# A nanobody against a Clostridium DUF5085 family protein

The target is a DUF5085 family protein from Clostridium: MYTNPKDNLRFSNVVSKKVNFYYKNMEEEVNNFFKSITSKKLSAKGPFFYSINSLPMAEQVEGEFFMPIHEDLIFDLYDLDFHSYYSIENMVSTCIYEDIENNTELAYFNLITYINDNNLYQITPIFHIVSGDSSMRYVFVKIGVTERQKNRDAFK

The starting nanobody, numbered sequentially along its chain, is: DVQLVESGGGLVQAGGSLRLSCAASGFTFRDPWMYWGRQAPGKGREWVSGIVGKKGSTAYASSVKGRFTISRDNAKNTLYLQMNNLKPEDTALYYCVKLEYSYDSPSGEYNNDAYWGQGTQVTVSS

In silico complex, binder last:
Amino acid sequence: MYTNPKDNLRFSNVVSKKVNFYYKNMEEEVNNFFKSITSKKLSAKGPFFYSINSLPMAEQVEGEFFMPIHEDLIFDLYDLDFHSYYSIENMVSTCIYEDIENNTELAYFNLITYINDNNLYQITPIFHIVSGDSSMRYVFVKIGVTERQKNRDAFK
Amino acid sequence: DVQLVESGGGLVQAGGSLRLSCAASGFTFRDPWMYWGRQAPGKGREWVSGIVGKKGSTAYASSVKGRFTISRDNAKNTLYLQMNNLKPEDTALYYCVKLEYSYDSPSGEYNNDAYWGQGTQVTVSS
């Protein structure tokens, strides 16, 4: 599985919703998020992406759903947050091209192993950017990182 | 205290087999995120094989795929590496690693440290 060591996440005009749900209900929760966007007459631009803050593969998922929209100033959102831009730099990432359900935990394991082996430290939730269409679906998995403190004597 | 103790290394001729064990203690061995690494003399550390999750999903470095098999026994708190068709380039100190991964919701902080074993030497003669 290829790891991109220098990636980012950048989107304008993003609506989001913090979520907490039992993992088997994810499809329903995502559909409810999409309905909330359409009911407010917002125009989804995409891609849909989400973060998971809880432990990977935990049954109770704590996270956030995100949707870039075409509108640039929004009022009266109640249960949605608005970000005029959403940006994370210095990410490591990989892509899941097939068997997404079965390869998600392996993708997390590979990224966390990479972070540890390269003296890095995770500073953001795990982000999932759902890309492609019904004929070819793929998911970018991205984690924001920073360098761990190095031993000063190693540079003398 | 997490402790990892490797065993099963030794001297073997090329084409031979060895089975490494990693005895784990100091944590609940419930489908932990673990891997085998190795370090040859004068070289950096190389990731060899990992096993994760309830399904026991496995991954292998291309250099060992088809020759090495990772497994675990949760009842014995033990990680295994079956190494077949050994080659001189497999000569290394082999160590097991447990990934520590956690999230503290109040602080927003992640922990992605690791615990390392001391290693067991594998030497493959030509």

All structures and binding outcomes here are computed predictions, and none comes from an experiment.

## CDR2 and CDR3 along the target's helix

What happens when the nanobody takes K55Q and N112D?

Result: The calculation disfavors this mutant. In the starting design, K55 in CDR2 hydrogen-bonds to target N102, while N112 in CDR3 bonds to target N116, R148 and the L120 backbone. The mutant cannot be placed reliably, so disruption of those bonds is only an inference.

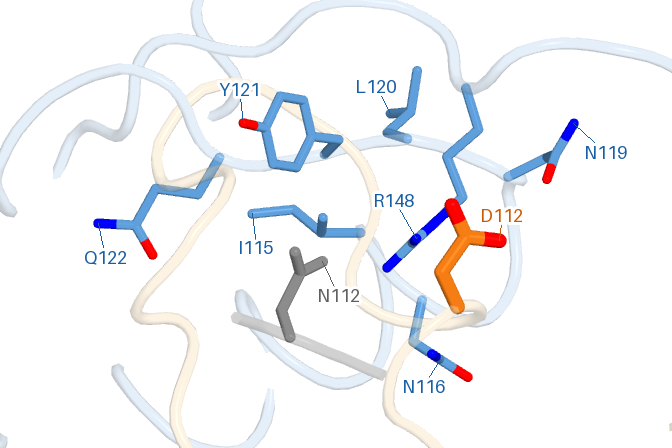
N112D overlaid on the earlier pose, with the old side chain gray, the new one orange, and target residues including N116, L120 and R148 blue. Each close-up shows one of several predicted models, with close polar atoms joined by dashes; the description keeps to bonds found in a majority of the models.

Do two conservative mutations, V52L and S105T, make a difference?

Result: The pair is disfavored. V52 rests against target E105 and F109, whereas S105 only grazes target E62. A longer leucine might crowd the helix, but there is no dependable pose to check.

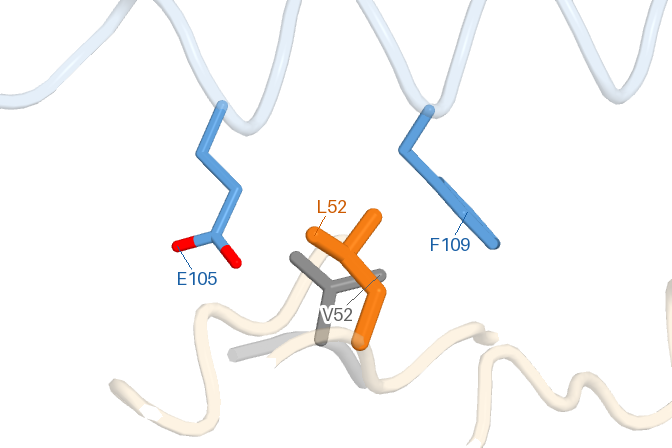
V52L beside target E105 and F109.

How does CDR3 respond to L99R with N112Y?

Result: The calculation favors the starting design. Its L99 lies against target F109, T113 and N116. Arginine would bring charge to that partly nonpolar patch, and tyrosine may not fit N112's polar niche, though the mutant's placement is uncertain.

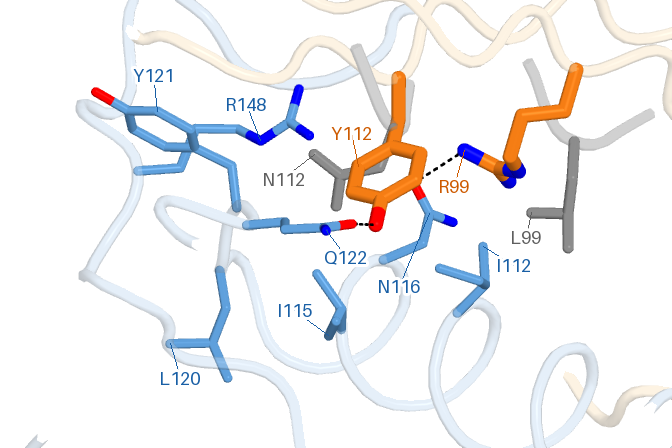
N112Y and L99R near target I112, N116 and R148.

What about K55R together with Y110N?

Result: This mutant is disfavored and yields no trustworthy pose. Arginine keeps K55's charge but may alter its bond to target N102. Asparagine removes the ring that Y110 lays across target Q122, T124 and P125, plausibly costing packing.

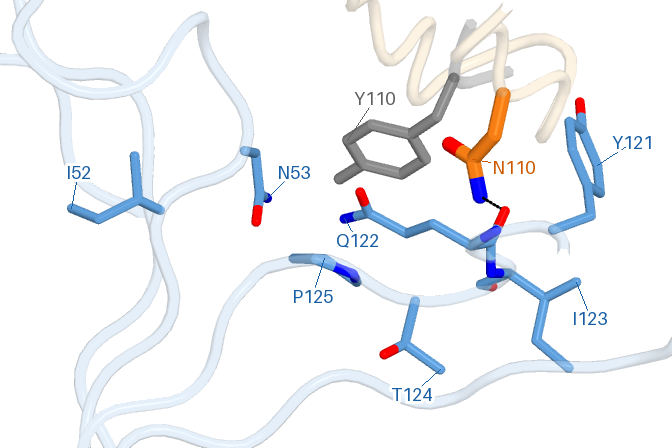
Y110N beside target Q122, T124 and P125.

## CDR1 and CDR3 around target F109 and I112

Suppose two tyrosines change, through Y35D and Y101W?

Result: The calculation favors neither design, so the start remains the incumbent. W101 keeps the hydrogen bond to target Q122 and extends to target N53, S54 and I126. D35 still meets target F109, but loses the bond to target D117 and approaches the like-charged target E105. The pose shifts: binder R45 gains a salt bridge with target D117, while binder V52 loses its packing. Gains and losses may cancel.

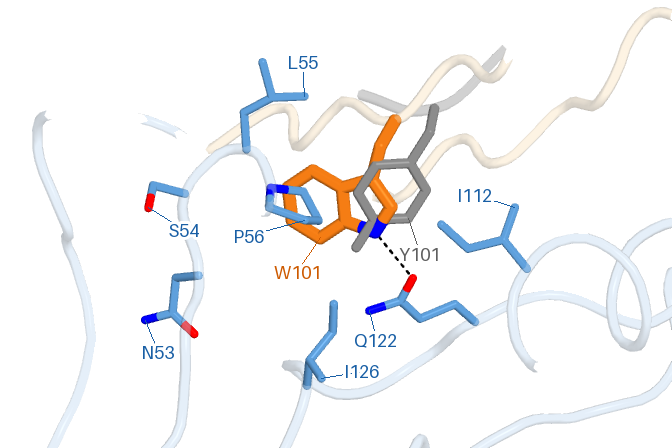
Y101W among target L55, P56, I112 and Q122.

What follows from P32A in CDR1 and A114L in CDR3?

Result: The mutant is favored and becomes the incumbent. Position 32 makes no steady target contact either way. L114 settles against target N116, which alanine only brushed, and binder L99 and N112 both gain packing with target I112. A snugger fit along the helix may explain this, though neither mutation is tested alone.

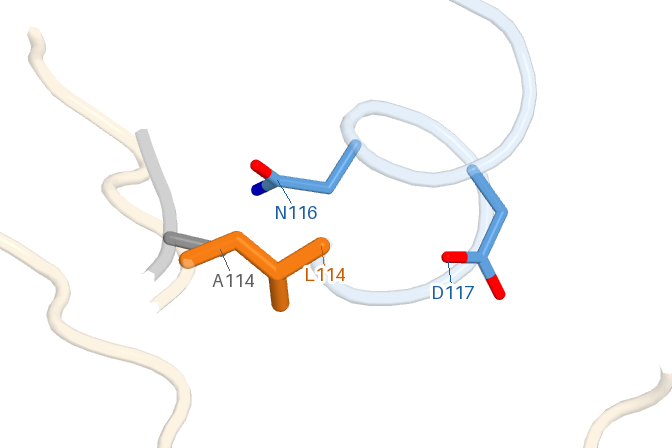
A114L beside target N116 and D117.

## CDR2 and the middle of CDR3

Where does the added hydrocarbon of G50I and N112L lead?

Result: The calculation disfavors it. I50 reaches target L106 and F109, where glycine made little contact, and the pose shifts. L112 lies against target I112 and N116 but lacks the incumbent's hydrogen bonds to target N116 and Q122. The extra packing may not repay the lost polar contacts.

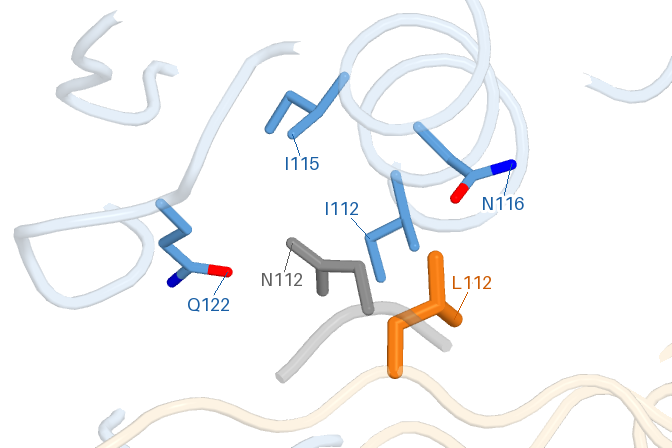
N112L among target I112, I115, N116 and Q122.

What if Y101F and Y103F remove two hydroxyl groups?

Result: This mutant is strongly disfavored. Y101 sits among target L55, P56, I112 and I126 and hydrogen-bonds to target Q122; Y103 skims target N53 and L55. Phenylalanine cannot supply a hydroxyl bond, but without a reliable pose, the contacts do not explain so large a drop.

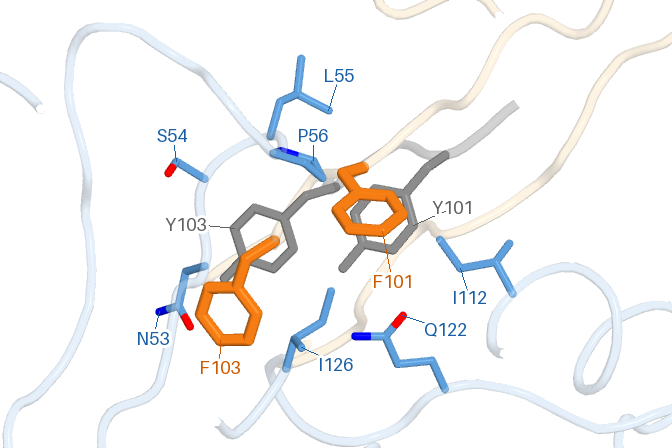
Y101F and Y103F near target N53, L55, P56 and Q122.

How does CDR2 fare with G53N and S57I?

Result: The incumbent is favored over this mutant. Position 53 trades a faint contact with target E105 for one with target M57, and position 57 drifts from target N102 to E105. Such light contacts leave the loss unexplained.

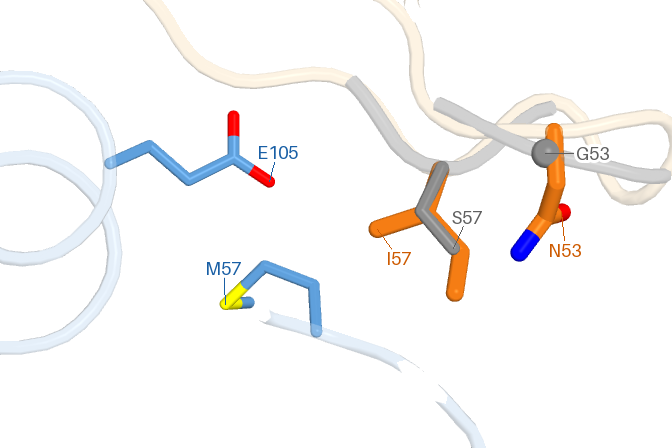
S57I and G53N near target M57 and E105, with the old binder overlaid on the new pose.

What comes of Y101L paired with D113Y?

Result: The calculation favors the pair, and both carry forward. L101 keeps target P56 and I112 while giving up tyrosine's other contacts, including the bond to target Q122, which is evidently dispensable here. Y113 grazes target R152, much as aspartate grazed target N116. Binder Y103 gains packing with target L55, while binder N112 loses it with target I112. The loop may sit better, but no contact clearly accounts for the gain.

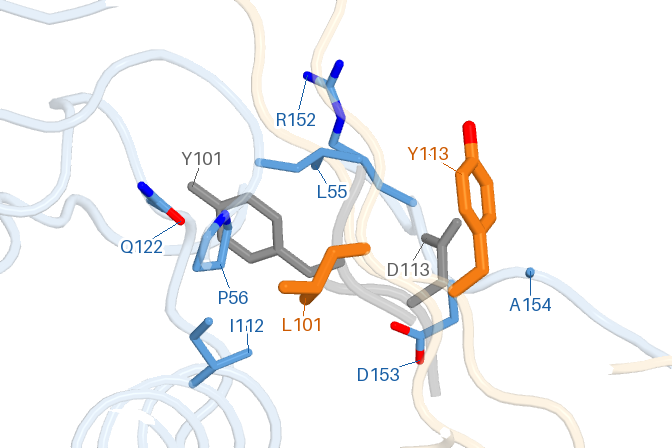
Y101L and D113Y with target P56, I112, Q122 and R152.

## CDR1 and the base of CDR3

What is the effect of W33N with Y113L?

Result: The calculation heavily disfavors this mutant. W33 hydrogen-bonds to target E105 and spreads over target Y108, F109 and I112; asparagine merely skims target M57 and E105. L113 meets target F155, but in a different pose. Losing the broad indole ring probably removes an anchor, although Y113L may contribute.

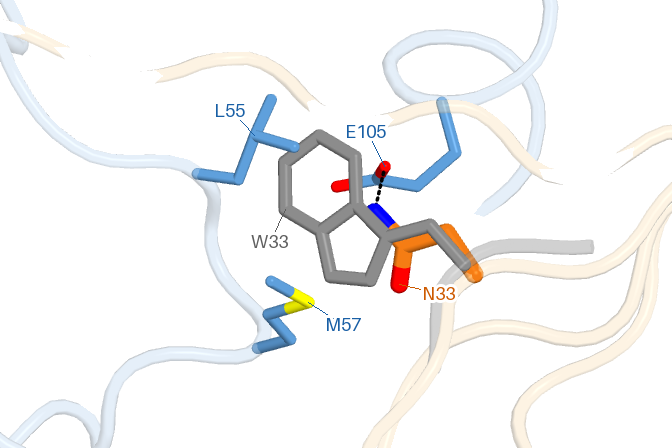
W33N near target L55, M57 and E105, with the old binder overlaid on the new pose.

And if CDR3 receives E100I and L114T?

Result: This mutant is favored and takes over as incumbent. Position 100 has no steady target contact before or after, and T114, like the incumbent's leucine, only brushes target N116. Elsewhere, binder Y35 gains a hydrogen bond to target D117, and binder N112 gains packing with target I112 and a bond to target Q122. The benefit seems indirect, perhaps through loop shape.

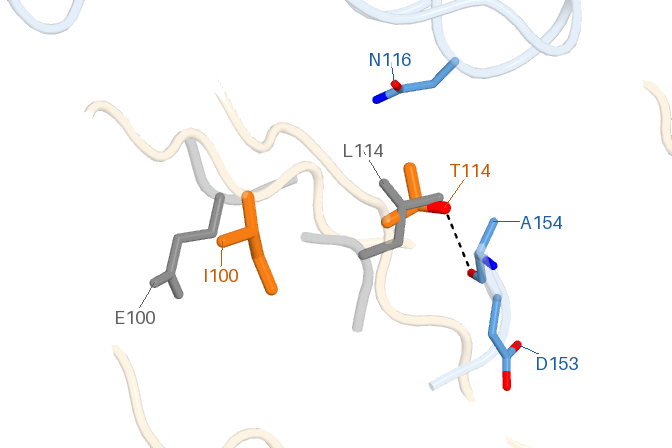
L114T and E100I with target N116, D153 and A154.

How do the larger side chains of A59V and L101F compare?

Result: They are disfavored. V59 engages target F109, where alanine lightly met target L106 and N110. F101 contacts the same target P56 and I112 as leucine. However, binder W33 loses its bond to target E105 and its packing with target I112, and binder Y35 loses its bond to target D117. The added bulk may unseat CDR1.

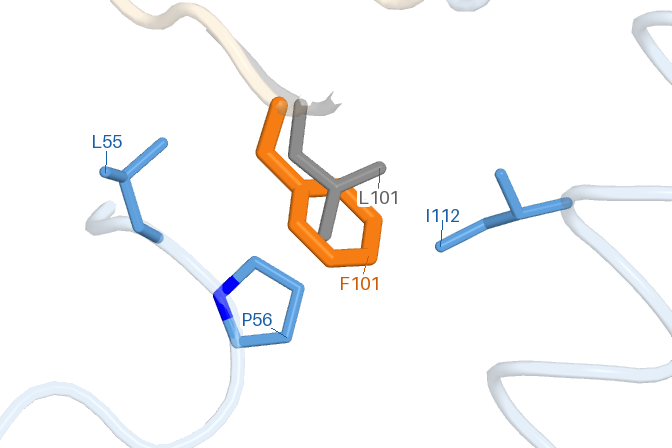
L101F beside target L55, P56 and I112.

Does a more negative binder, through R30S and T114E, behave differently?

Result: The calculation shows no clear preference, and the incumbent stays. Neither residue at position 30 steadily meets the target. E114 turns threonine's faint touch on target N116 into packing and a hydrogen bond, but sits near the like-charged target D117, whose bond to binder Y35 disappears. These effects plausibly offset each other.

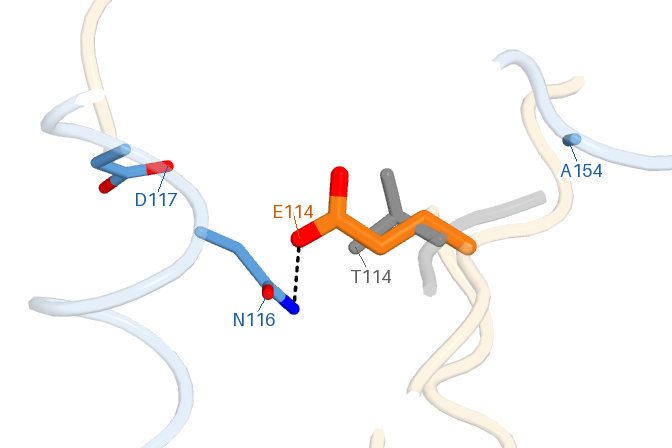
T114E beside target N116, D117 and A154.

## The CDR2 glycines and the target's loops

What do G50I and S57E do together?

Result: The mutant is strongly disfavored, with no credible placement. G50 lies just within reach of target F109, and S57 of target N102 and L106. Both mutants carrying G50I lose, suggesting that bulk fits poorly there, though each includes another mutation.

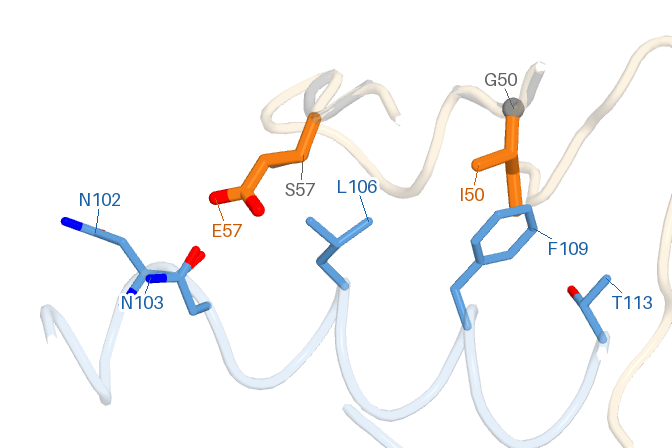
S57E and G50I overlaid on the earlier pose, near target N102, L106 and F109.

How does G53A combined with Y110E turn out?

Result: The calculation disfavors it by a wide margin and settles on no reliable pose. G53 lightly touches target E105, while Y110 covers target Q122, T124 and P125 and bonds to the backbone of target N53. Glutamate probably cannot replace that ring, and alanine may restrict CDR2's backbone.

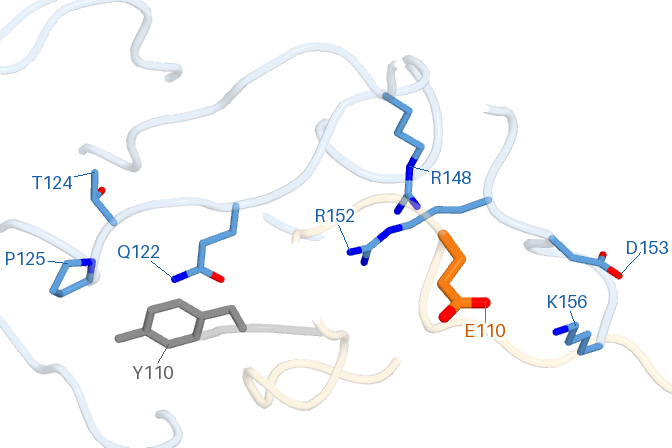
Y110E overlaid on the earlier pose, near target Q122, T124 and P125.

## The whole interface

The best design carries P32A, E100I, Y101L, D113Y and A114T: DVQLVESGGGLVQAGGSLRLSCAASGFTFRDAWMYWGRQAPGKGREWVSGIVGKKGSTAYASSVKGRFTISRDNAKNTLYLQMNNLKPEDTALYYCVKLILSYDSPSGEYNNYTYWGQGTQVTVSS

The calculation strongly favors it over the start, and its predicted interface is moderately confident.

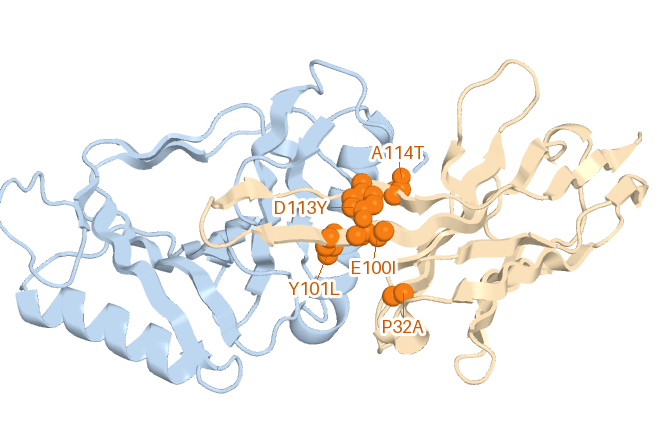
The final complex, with the target pale blue, the binder pale orange and side chains that differ from the start as orange spheres.

The predictions favor a binder that covers target F109 and I112 with nonpolar surface and surrounds them with hydrogen bonds. Aromatic W33, Y35 and framework W47 supply that cover alongside aliphatic V52, L99 and L101, with W33 and Y35 also bonding to target E105 and D117, respectively. In CDR3, tyrosines at 103 and 110 cover the target's N53–L55 loop and Q122–P125 patch. Polar K55 and N112 pair with target N102 and Q122. A small, neutral threonine suits position 114.

Because the mutations come in pairs, the cautions are inferences. The predictions favor keeping the rings at binder positions 33 and 110, asparagine at 112 and glycine at 50 and 53. They weigh against added bulk in CDR2 and phenylalanine at 101, and show no net benefit from acidic side chains beside target E105 or D117.